# Design review: a minibinder against bacterial thioredoxin

The target is a bacterial thioredoxin, from a family of proteins that reduce disulfides through a pair of active-site cysteines. The binding site covers the cysteine motif, the tryptophan beside it and the neighbouring loops.

Target sequence: MQDAPVCGQCGQEVLPPAPFSLTDASFERFIAKSELPVVVDFWAEWCGPCKMMAPQFAQAAKLLQGRAVLTKVETDANPQVSVRNRIRSIPTLALYRGGQEVKRQSGVMPAQELVRWIGV

Starting binder, 72 residues: QKYIKIERFFEVKGKKYKALFILDENLKVKGVEVSDENEEPGPGAFPPDDFPDEDLSDEVVEVIKEEIKKLQ

All structures and binding effects described here are computed, not measured.

At the start, binder Y3, I22, K30 and A45 gather around target W46, while a binder loop running from P43 to D50 meets target G107, I90, S89 and R88. Mutations always refer to the binder, and each variant is built on the working design, meaning the best one so far.

1. G44W puts a large aromatic in place of a loop glycine that grazes target P49, I90 and P91. The variant and the working design are predicted to bind about equally, so glycine stays. W44 finds no lasting contact, suggesting that its ring is accommodated without being used.

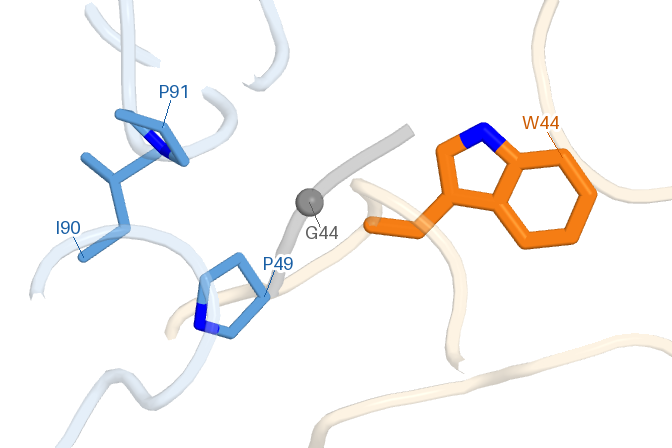
G44W is shown with target P49, I90 and P91, with the old residue in gray, the new in orange and the target's in blue. These views use one predicted model apiece and draw its polar contacts as dashes; the text goes by what most predictions agree on, which may be fewer bonds.

2. E33D shortens a glutamate on the third strand that hydrogen-bonds to the backbone of target G48 and rests against target P49. Once it is made, the binder is expected to grip more loosely, and it is not kept. The variant cannot be placed reliably on the target, so shorter reach is only a possible cause.

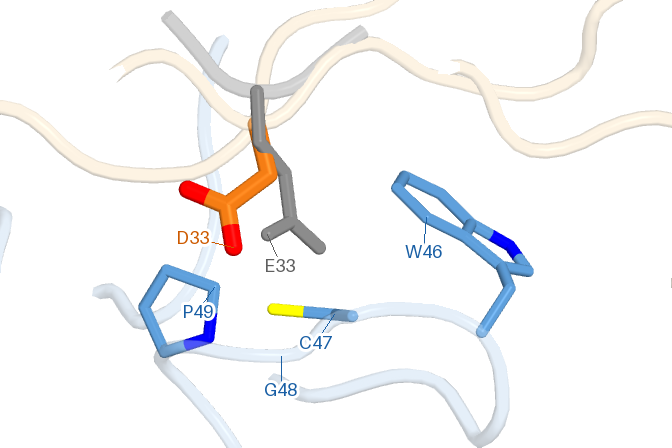
E33D is shown with target W46, C47, G48 and P49.

3. E33I replaces the same glutamate, beside target G48 and P49, with a branched hydrocarbon. With it, the binder likely ranks alongside the working design, which is retained. The pose is again uncertain. Isoleucine's side chain cannot hydrogen-bond, so losing that bond does not alone explain E33D; isoleucine may simply suit a strand better than aspartate does.

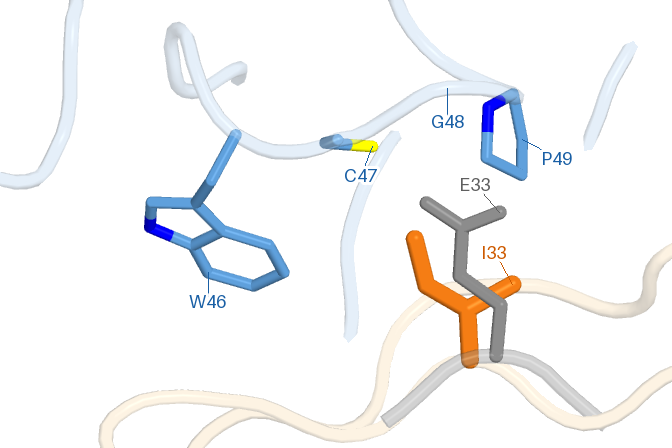
E33I is shown with target W46, C47, G48 and P49.

4. G31R adds a long, positive side chain on the third strand, where glycine only brushes target W46. Swap it in and predicted binding ends up much the same, so it is left out. R31 lies against target W46 and bonds to the backbone of target R88, while binder K5 and P47 also gain contacts. Losses at binder Y3, K30 and F46 may cancel these gains.

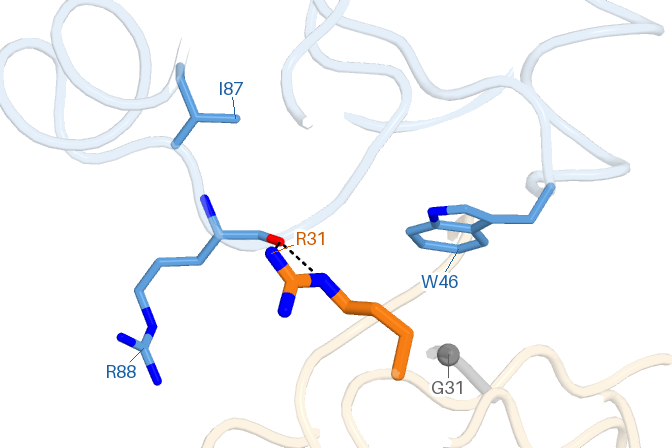
G31R is shown with target W46, I87 and R88.

5. P47L replaces a loop proline in faint contact with target R88. The predicted consequence is greatly strengthened binding, and this becomes the working design. L47 nestles among target W46, I87, R88 and I90 and forms a backbone hydrogen bond with R88. Leucine probably helps twice, by covering a hydrophobic patch and by supplying the backbone NH that proline lacks.

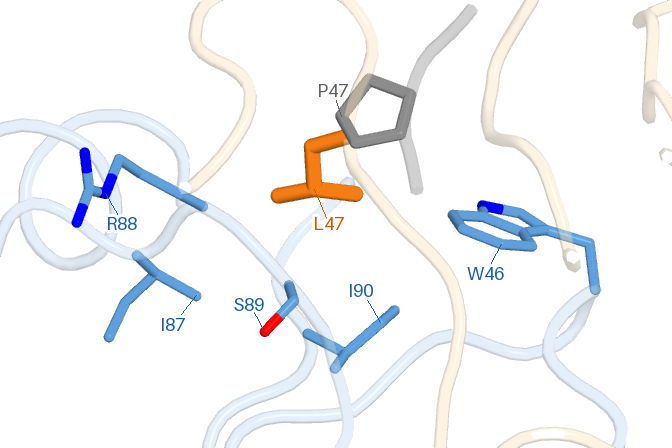
P47L is shown with target W46, I87, R88, S89 and I90.

6. K30Y+F51Y changes a third-strand lysine that leans on target W46 and forms a salt bridge with target D76, plus a loop phenylalanine skimming target R88. Carrying both, the binder is probably far weaker, and the pair is dropped. No dependable pose emerges. Tyrosine cannot replace lysine's charge, a plausible cause, but neither mutation is tested alone.

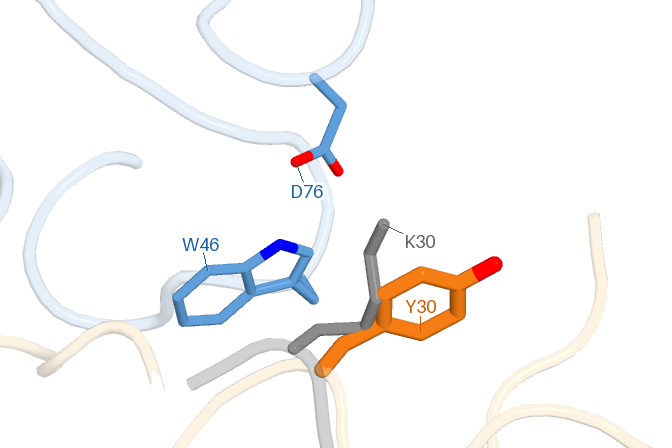
K30Y is shown with target W46 and D76.

7. K5R+K13N+G44S alters two lysines without stable target contacts, on the first strand and in a loop, and the glycine near target P49, I90 and P91. Against the working design, the variant is predicted to bind tighter, and all three carry forward. R5 hydrogen-bonds to the backbone of target W46, S44 adds light contact with target S89 and G107, and N13 stays off the interface. The arginine's bond may explain the gain, though its share cannot be separated.

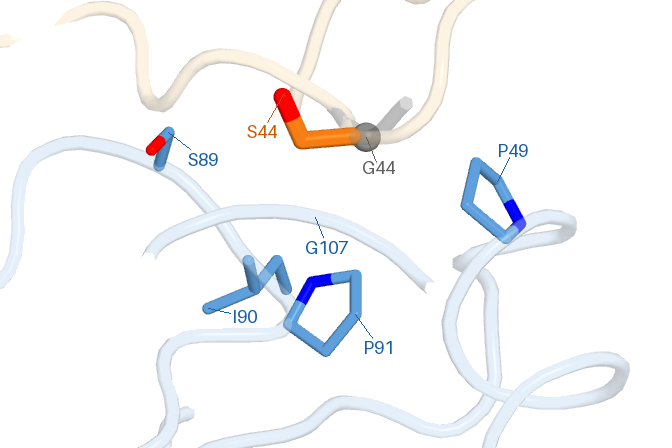
G44S is shown with target P49, S89, I90, P91 and G107.

8. G42A+F46L changes a loop glycine that grazes target P49 and a loop phenylalanine resting on target S89. Once both are made, the binder is expected to grip more tightly, and they join the working design. A42 still only grazes target P49, and L46 lightly touches target R88 and S89. The contacts do not explain the improvement, although alanine might stiffen the loop.

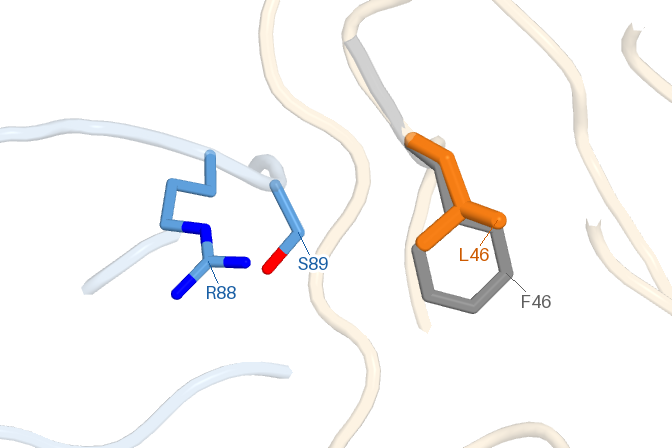
F46L is shown with target R88 and S89.

9. D50L removes a loop aspartate that holds target R88 through a salt bridge, packing and a backbone hydrogen bond. With it, the binder likely ranks far below the working design, so aspartate stays. L50 has no stable contact, and binder P43 and A45 lose their backbone bonds to target V108 and I90. The aspartate appears to anchor the whole loop.

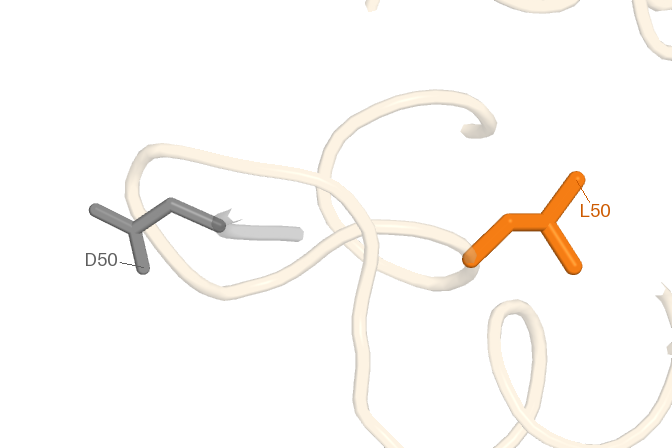
D50L is shown with the old binder laid onto the new pose and no target residue near enough to draw.

10. P43F+D50F puts aromatics at the loop proline whose backbone bonds to target V108 and at the aspartate paired with target R88. Swap them in and the binder ends up far weaker in the prediction; neither is kept. F43 makes no lasting contact, and binder P52 comes off target R88. F50 still lies against that arginine, suggesting that packing is no substitute for charge, though P43F may share the blame.

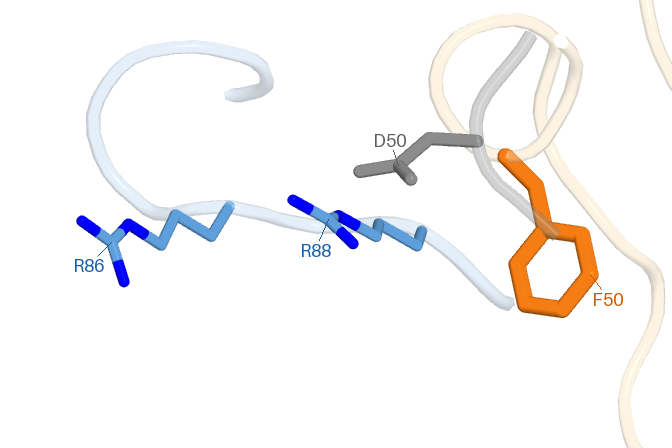
D50F is shown with target R86 and R88.

11. S44L+A45H enlarges two loop residues: a serine skimming the surface around target P91, and an alanine that touches target W46 and pairs with the backbone of target I90. The computed consequence is greatly weakened binding, and both are discarded. The pose is unresolved. Because position 44 tolerated tryptophan earlier, crowding by H45 is the likelier cause, but it is not isolated.

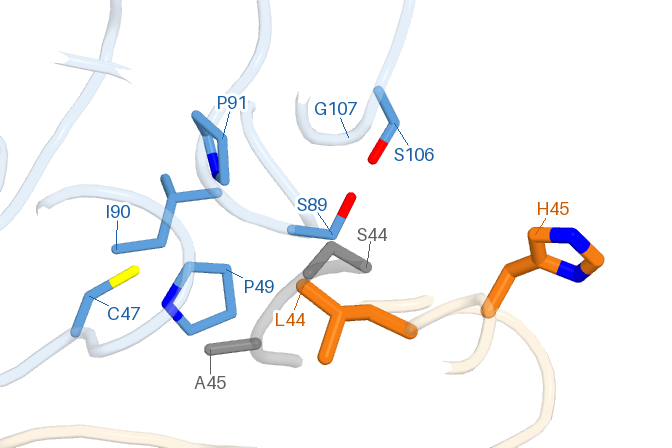
S44L+A45H is laid onto the earlier design's pose, with target C47, P49, S89, I90, P91, S106 and G107.

12. F51L+P52I changes two loop residues that meet target R88, the first by a backbone hydrogen bond and the second by packing. Carrying them, the binder is probably much weaker, and the working design stands. There is no trustworthy pose to inspect. The original pair may hold the loop in shape around the arginine.

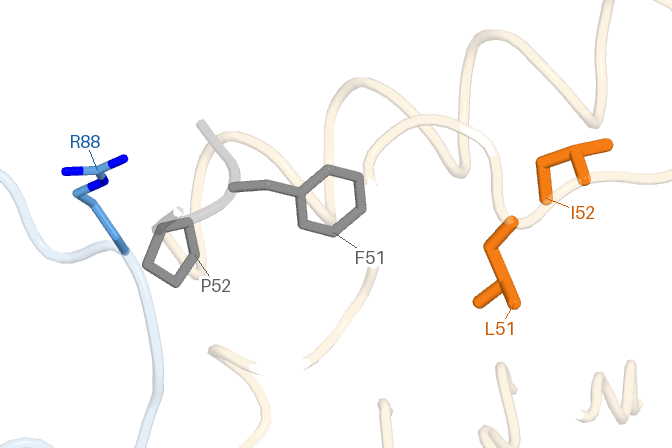
F51L+P52I is laid onto the earlier design's pose, with target R88.

13. Y3R exchanges a loop tyrosine lying against target W46 for arginine. Compared with the working design, the variant is predicted to bind far more weakly, so tyrosine stays. Its placement is uncertain. Lost aromatic packing could be responsible, as could extra positive charge near binder R5 and K30.

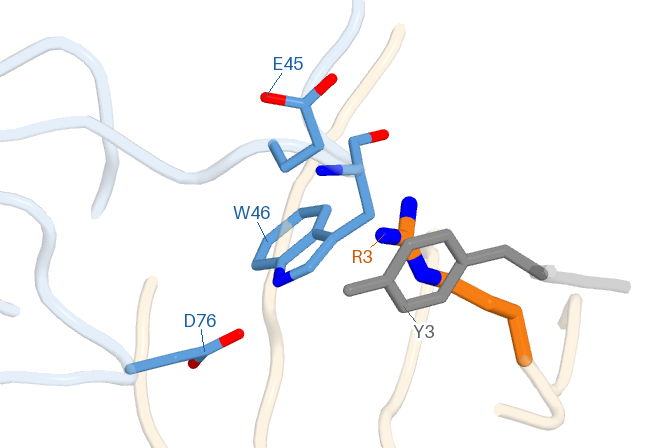
Y3R is laid onto the earlier design's pose, with target E45, W46 and D76.

14. P43L+D50E+D53T changes the proline bonded to target V108, the aspartate paired with target R88 and another loop aspartate at that arginine's edge. Once these are made, the binder is expected to grip far more loosely, and none is kept. The pose shifts: L43 meets target S89 and S106, E50 hardly reaches target R88, and T53 has no stable contact. Despite new bonds elsewhere, binder A45 and L47 come off target W46, and A45 loses its bond to target I90. Charge at position 50 may need aspartate's geometry, though the other mutations cloud that reading.

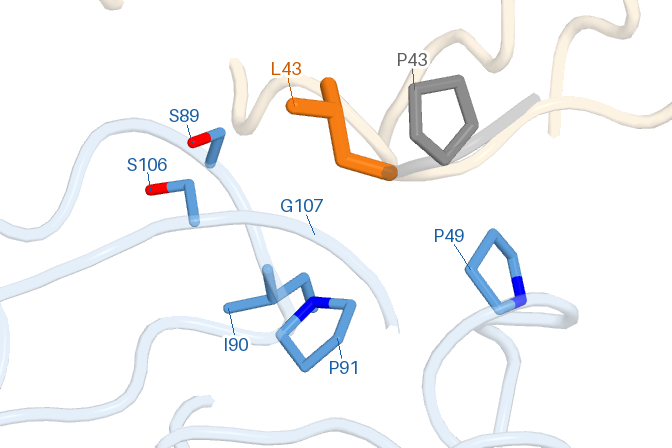
P43L is shown with target P49, S89, I90, P91, S106 and G107.

15. A42G+L47A restores glycine beside target P49 and trims the leucine seated among target W46, I87, R88 and I90. With these, the binder likely ranks far below the working design, which is unchanged. A47 keeps its backbone bond and packing with target R88 but misses the hydrophobic residues. This suggests the backbone bond alone is insufficient, although A42G may also cost something.

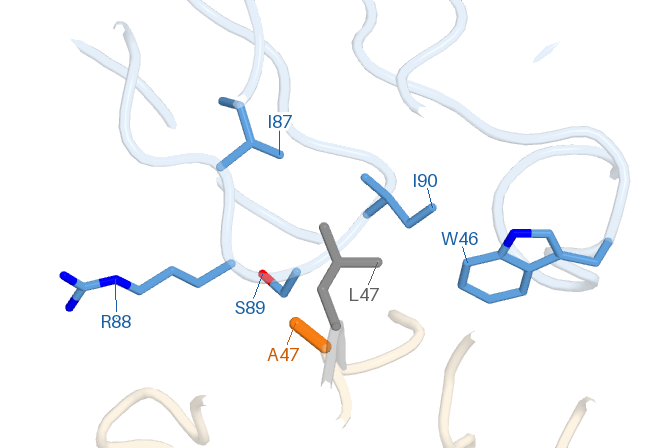
L47A is shown with target W46, I87, R88, S89 and I90.

16. G31A+L47R+P52L changes the strand glycine near target W46, the leucine on the hydrophobic patch and the proline against target R88. Swap them in and predicted binding ends up far weaker, so all are dropped. A31 gains packing with target W46, but R47 contacts only target R88, which L52 merely brushes. Uncovering the patch is again a likely contributor.

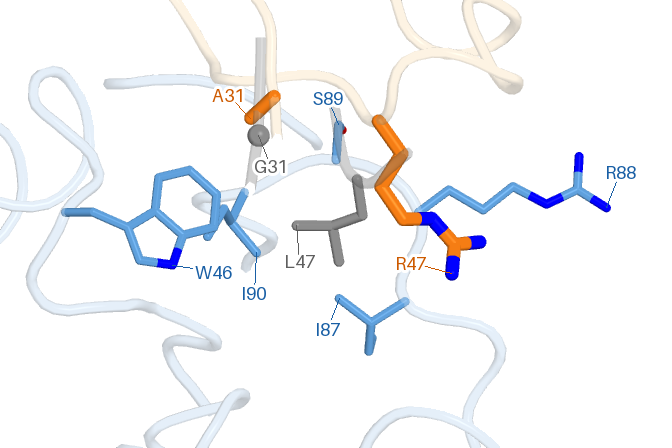
G31A+L47R is shown with target W46, I87, R88, S89 and I90.

The best design is variant 8, which carries K5R+K13N+G42A+G44S+F46L+P47L. It is predicted to bind far better than the start, with a confidently modelled interface.

Final sequence: QKYIRIERFFEVNGKKYKALFILDENLKVKGVEVSDENEEPAPSALLPDDFPDEDLSDEVVEVIKEEIKKLQ

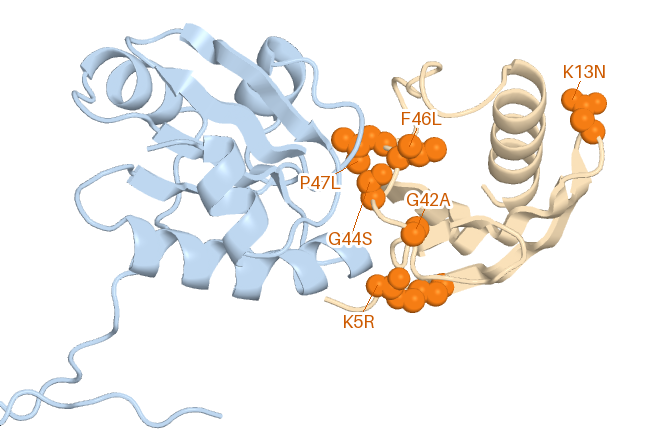
The whole final complex is shown with the target in pale blue, the binder in pale orange and side chains that differ from the start as orange spheres.

The predictions favor a binder that surrounds target W46 and lays a loop along target R88 to I90. The clearest preferences are leucine at binder position 47, covering the hydrophobic patch, and aspartate at 50, pairing with target R88. Binder Y3, I22 and K30 enclose the tryptophan, with tyrosine preferred over arginine at 3 and the lysine also pairing with target D76. Binder R5, P43, a small A45, F51 and P52 add hydrogen bonds and packing, though their evidence comes from combined mutations.

Extra bulk at binder 31 or 44 brings no predicted gain by itself, and 33 accepts glutamate or isoleucine better than aspartate. The predictions argue against replacing binder D50 and, less directly, against a small or charged residue at 47, bulk at 45, loss of the charge at 30 and changes to the loop at 43, 51 and 52.